Researcher: The binder, a nanobody, covers a stretch of beta sheet and adjoining loops on CyaY, a bacterial iron-sulfur cluster assembly protein.

The target is: MEETEFNTLAEATLARIERALDACAADIDYELQAGGVLELEFGDGSKIIINRHAAAREIWVAARSGGFHFRHEDGRWIGTRDGAELFEALGRLASDQAGEAVSFA

The starting binder is: EVQLVESGGGVVQPGGSLRLSCAASGFASDFVVMYWYRQAAGIERELIASIDGGGGTYYVDSVKGRFTISRDNSENTMYLQMNSLRAEDTGLYYCATWYRSGGGYFDVWGQGTLVTVSS

The predicted pose of the binder on its target:
Amino acid sequence: MEETEFNTLAEATLARIERALDACAADIDYELQAGGVLELEFGDGSKIIINRHAAAREIWVAARSGGFHFRHEDGRWIGTRDGAELFEALGRLASDQAGEAVSFA
Amino acid sequence: EVQLVESGGGVVQPGGSLRLSCAASGFASDFVVMYWYRQAAGIERELIASIDGGGGTYYVDSVKGRFTISRDNSENTMYLQMNSLRAEDTGLYYCATWYRSGGGYFDVWGQGTLVTVSS
Repeated sequence: MEETEFNTLAEATLARIERALDACAADIDYELQAGGVLELEFGDGSKIIINRHAAAREIWVAARSGGFHFRHEDGRWIGTRDGAELFEALGRLASDQAGEAVSFA
Repeated sequence: EVQLVESGGGVVQPGGSLRLSCAASGFASDFVVMYWYRQAAGIERELIASIDGGGGTYYVDSVKGRFTISRDNSENTMYLQMNSLRAEDTGLYYCATWYRSGGGYFDVWGQGTLVTVSS
């Protein structure tokens, strides 16, 4: 995947995450920061960081239960270690830290 | 530049205890989550515990009740107290974190400290 294509897909993906958060009833604050970093903050003060890394062609997620890297495969973002789909993984990670069900699907 | 240095590894008998330390040098105020990973021979690194900026902790099932993660914010040091050690706990233990630099977050890893559990 070329870097320009990666940047386009990653930006669209972050925008999709923001829209899901805007529609979410859970108490999750977020801020899109410089460099393509999306920072989520939960009611208990914990965070999830979603960061694109163009050189790696990956989206990186840091959460309470670990750091995860995702590569684009066939129209989806797939975890490089566990094969999990990004939005499903974010749902689990955010649900854990929010203490209630959160879906990004 | 943030650097992480682990210490406290060594050789211990099964059932024994060790306390690992992870000292952050440079700048540590932007840490989001600090992690302990371990790597046994021939296996990928695995997360074992974490502590976030609010003091929230996470443990994988294999170490729950035996390991305790803690953090001393005044000294920028994270600890892993390991009790009831088993042979399968043998491995290289790494600390890791994400820190903010130049508008982005980057992971940083220590060099690792070796823990050997053997009779």

How do they meet?

Modeller: Nothing here is measured: structures and effects on binding are all computed. Numbering runs sequentially along each chain, without an antibody scheme. The binder's CDR3 lies over target V37, I49 and W60, while CDR1, CDR2 and nearby framework residues gather around target A63 to G67.

Researcher: What does the replacement F106D in CDR3 do?

Modeller: The calculation favors it, and it is carried forward. Phenylalanine rests against target H53, whereas aspartate hydrogen-bonds to it, so a polar partner may suit that histidine better. Binder D107 also gains contact with target W60, while binder Y105 loses its backbone hydrogen bond to H53.

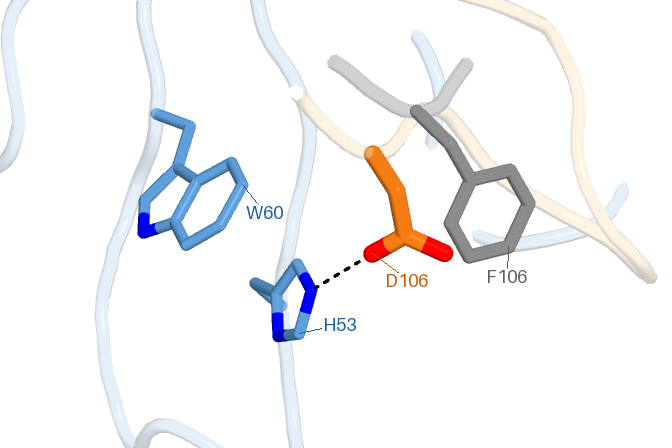
F106D beside target H53 and W60, with the old side chain gray, the new one orange and target residues blue. In every panel, a dashed line is a polar contact in that particular model; the text follows the consensus of the predictions, so the two can differ.

Researcher: And W98E, in the same loop?

Modeller: By the model, it is far less likely to bind than the best design so far. Tryptophan covers target I49, W60, V61 and A62; with glutamate, no reliable arrangement emerges. A charge probably fits this hydrophobic patch poorly.

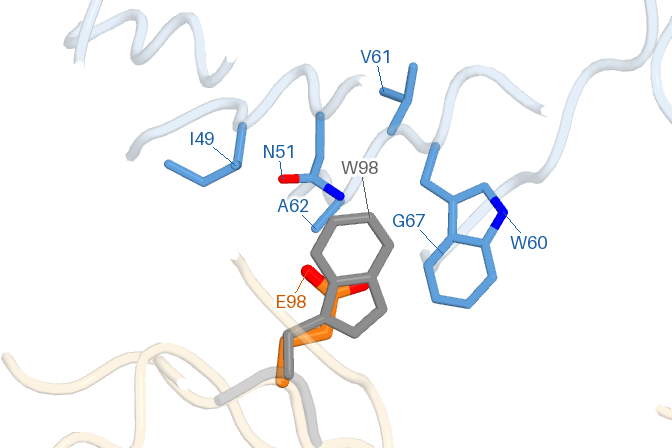
W98E overlaid on the earlier pose, with target I49, N51, W60, V61, A62 and G67.

Researcher: How does D107G in CDR3 fare?

Modeller: It is strongly disfavored. Aspartate lies against target W60 and hydrogen-bonds to target H69. The glycine variant cannot be placed with confidence, perhaps because it removes that side chain and loosens the loop.

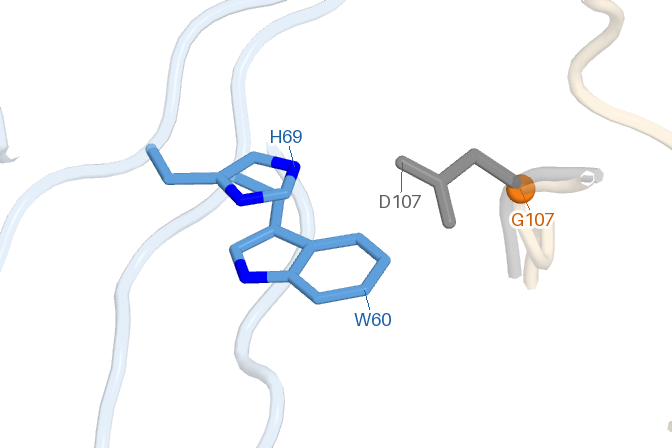
D107G overlaid on the earlier pose, with target W60 and H69.

Researcher: What about Y105H nearby?

Modeller: Binding becomes much less likely in the model. Tyrosine covers target V37 and I49, and its backbone hydrogen-bonds to target N51. Histidine leaves the pose uncertain; its smaller, more polar ring may cover those aliphatic residues poorly.

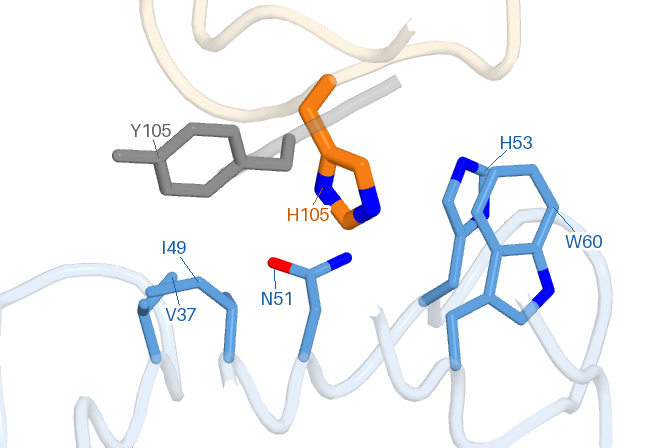
Y105H overlaid on the earlier pose, with target V37, I49, N51, H53 and W60.

Researcher: What comes of V33W in CDR1?

Modeller: This step is favored and joins F106D. Valine only grazes target A63, while tryptophan spreads across target A62, A63 and R64. The broad ring plausibly fills space that valine leaves empty.

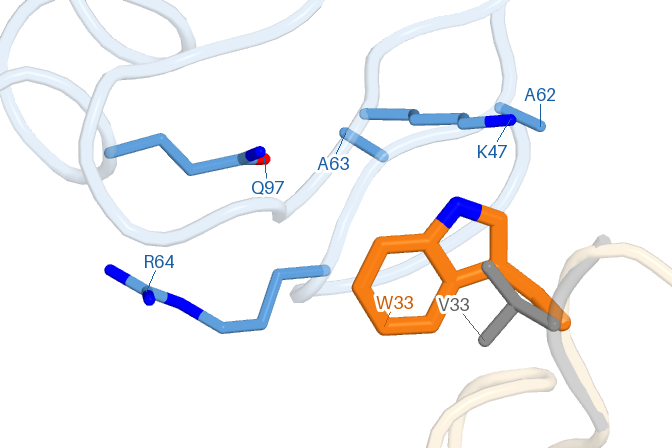
V33W with target K47, A62, A63, R64 and Q97.

Researcher: And Y58V in CDR2?

Modeller: The calculation heavily disfavors it. Tyrosine lies along target R64 and S65, but valine reaches only R64. Binder W33 gains contacts with target S46 and K47, while binder D107 loses target W60. The gains apparently fail to cover the losses.

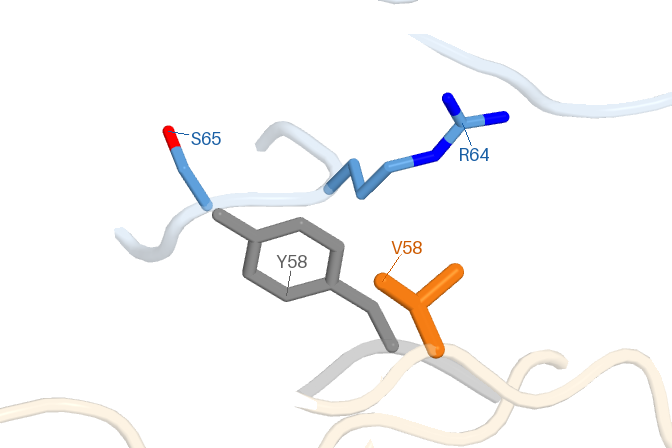
Y58V with target R64 and S65.

Researcher: What does G103S do in CDR3?

Modeller: Predicted binding is about the same, so glycine stays. Either residue merely brushes target A34, G35 and V37. Binder R100 loses a hydrogen bond to the A34 backbone at no evident cost.

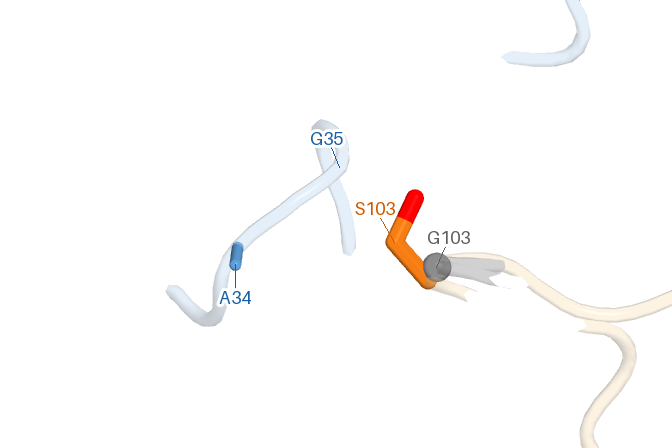
G103S with target A34 and G35.

Researcher: How about G56R in CDR2?

Modeller: It is more likely to bind, by the model, and is kept. Glycine makes no lasting contact. Arginine hydrogen-bonds to the backbone of target D44 and G45 and rests against G45 and S46, while binder W33 gains a hydrogen bond to the backbone of target K47. A long hydrogen-bond donor seems to extend the interface to this edge.

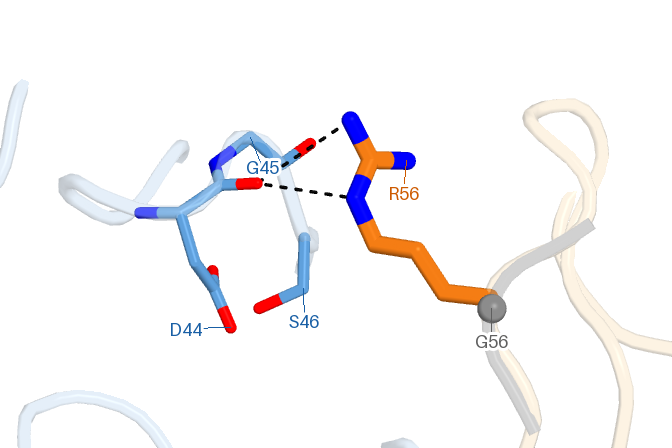
G56R with target D44, G45 and S46.

Researcher: And S50T, also in CDR2?

Modeller: That is sharply disfavored. Serine hydrogen-bonds to the backbone of target R64. Threonine retains a hydroxyl yet gives no dependable pose, suggesting little room for its extra methyl group.

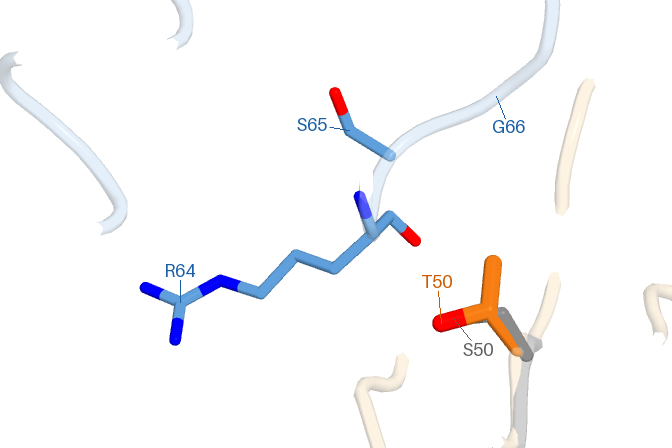
S50T overlaid on the earlier pose, with target R64, S65 and G66.

Researcher: What happens with D52L in that loop?

Modeller: The calculation has no real preference, and aspartate remains. Although it forms a salt bridge with target R64 in the starting design, it now only skims target S46. Leucine settles against target S46 and K47, showing that added contact need not improve a prediction.

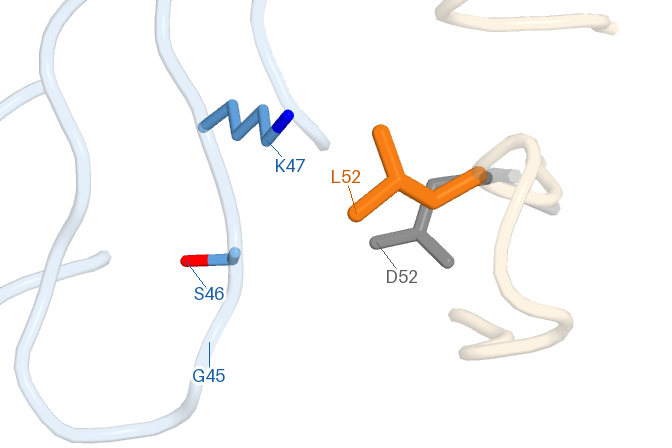
D52L with target G45, S46 and K47.

Researcher: What about Y35F in CDR1?

Modeller: The model finds it about as likely to bind, so tyrosine is retained. Phenylalanine still rests on target G66 but loses the hydrogen bonds to the backbone of target A63 and G66. Binder W33 also loses its bond to target K47. The ring appears to matter more than the hydroxyl.

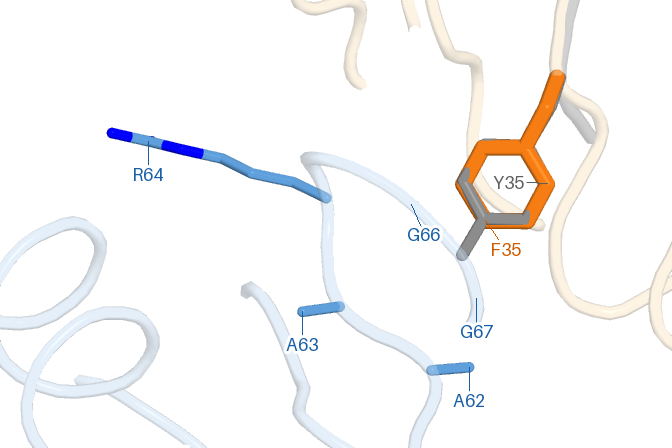
Y35F with target A62, A63, R64, G66 and G67.

Researcher: How does W33I in CDR1 compare?

Modeller: Modelled binding is far less likely. Tryptophan spans target A62 to R64 and hydrogen-bonds to the backbone of target K47; isoleucine yields no trustworthy placement. Like valine, it lacks the broad ring and its NH donor, which may explain why both trail tryptophan.

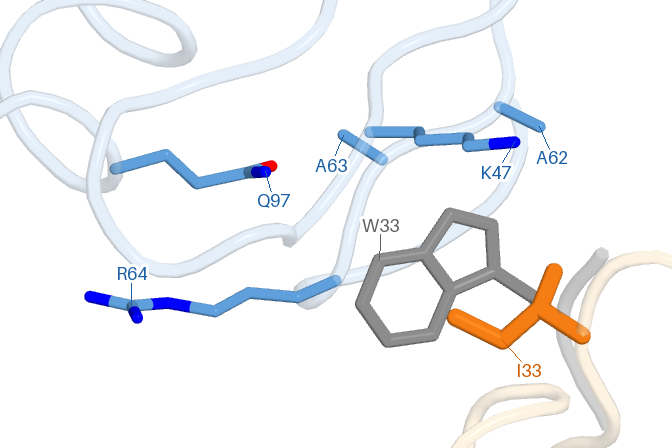
W33I overlaid on the earlier pose, with target K47, A62, A63, R64 and Q97.

Researcher: And S50R in CDR2?

Modeller: The calculation strongly disfavors this step. Serine's hydrogen bond to the backbone of target R64 gives way to an unresolved pose. Taken with threonine, this suggests a tight site that excludes larger side chains.

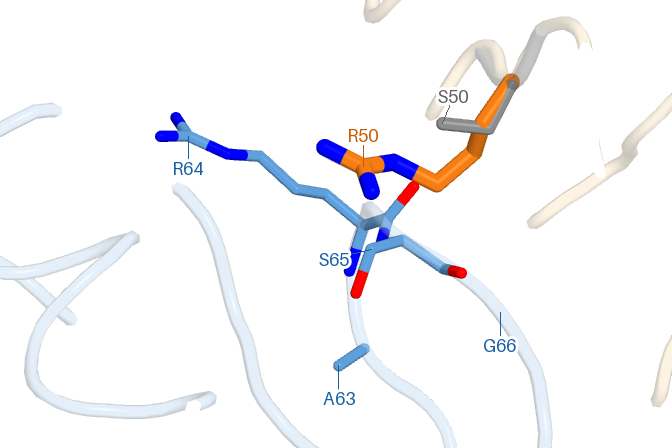
S50R overlaid on the earlier pose, with target A63, R64, S65 and G66.

Researcher: What comes of G103A in CDR3?

Modeller: The prediction hardly moves, and glycine is kept. Alanine likewise just skirts target A34, G35 and V37, and binder R100 again loses its bond to A34. This position seems indifferent among these small residues.

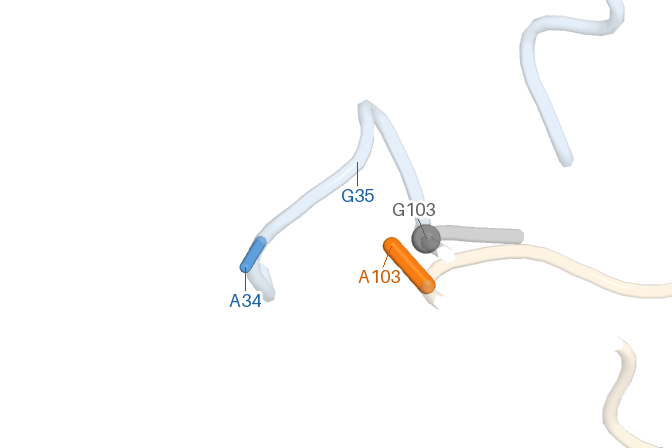
G103A with target A34 and G35.

Researcher: How about W98Y in CDR3?

Modeller: The calculation favors it, making it the best design so far. Tyrosine keeps tryptophan's contacts with target W60, A62 and G67, gives up V61, and hydrogen-bonds to target H69. Binder D107 loses its own bond to H69, and binder W33 loses contact with A62. Given the glutamate result, the site seems to need an aromatic ring, with tyrosine's hydroxyl a useful addition.

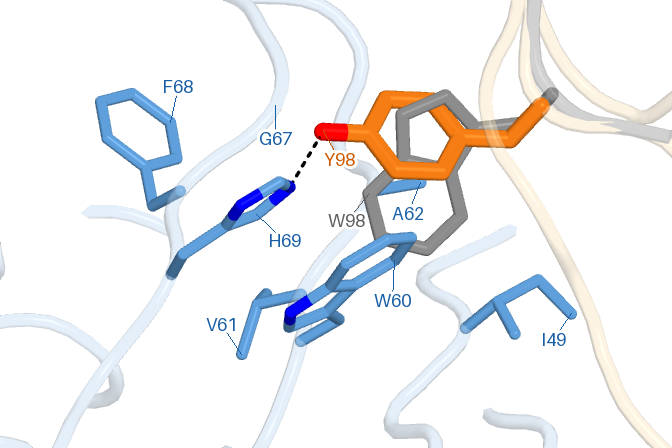
W98Y with target I49, W60, V61, A62, G67, F68 and H69.

Researcher: And D107W in the same loop?

Modeller: By the model, it is much less likely to bind, so aspartate stays. Aspartate sits against target W60, whereas tryptophan meets target V37, I49 and N51 with the binder in a different pose. Its bulk may not fit the earlier arrangement, though glycine shows that smallness alone is insufficient.

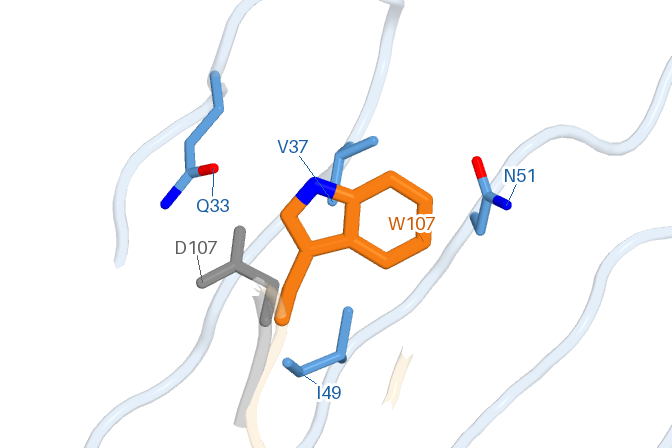
D107W with the old binder overlaid on the new pose, beside target Q33, V37, I49 and N51.

Researcher: Which design ranks highest overall?

Modeller: The one carrying V33W/G56R/W98Y/F106D. The model rates it far more likely to bind than the start and is confident of its interface.

Its sequence is: EVQLVESGGGVVQPGGSLRLSCAASGFASDFVWMYWYRQAAGIERELIASIDGGGRTYYVDSVKGRFTISRDNSENTMYLQMNSLRAEDTGLYYCATYYRSGGGYDDVWGQGTLVTVSS

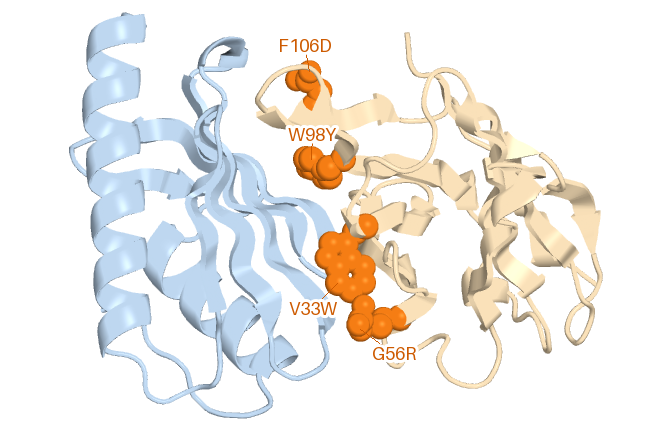
The whole final complex, target pale blue and binder pale orange, with side chains that differ from the start as orange spheres.

Researcher: What does this target want from a binder?

Modeller: The predictions favor aromatic rings over the sheet and its neighboring loop: binder Y98 on target W60 and A62, Y105 on target V37 and I49, and W33 and Y58 around target R64. They also favor well-placed polar groups: a small S50 at the backbone of target R64, a long R56 reaching the backbone of target D44, and D106 paired with target H53. Beside target W60, binder D107 is preferred to both glycine and tryptophan.

Binder positions 35, 52 and 103 tolerate the replacements tried. The changes to avoid, by the calculation, are enlarging binder residue 50, using small branched aliphatics at 33 or 58, and trading the rings at 98 and 105 for smaller, more polar side chains.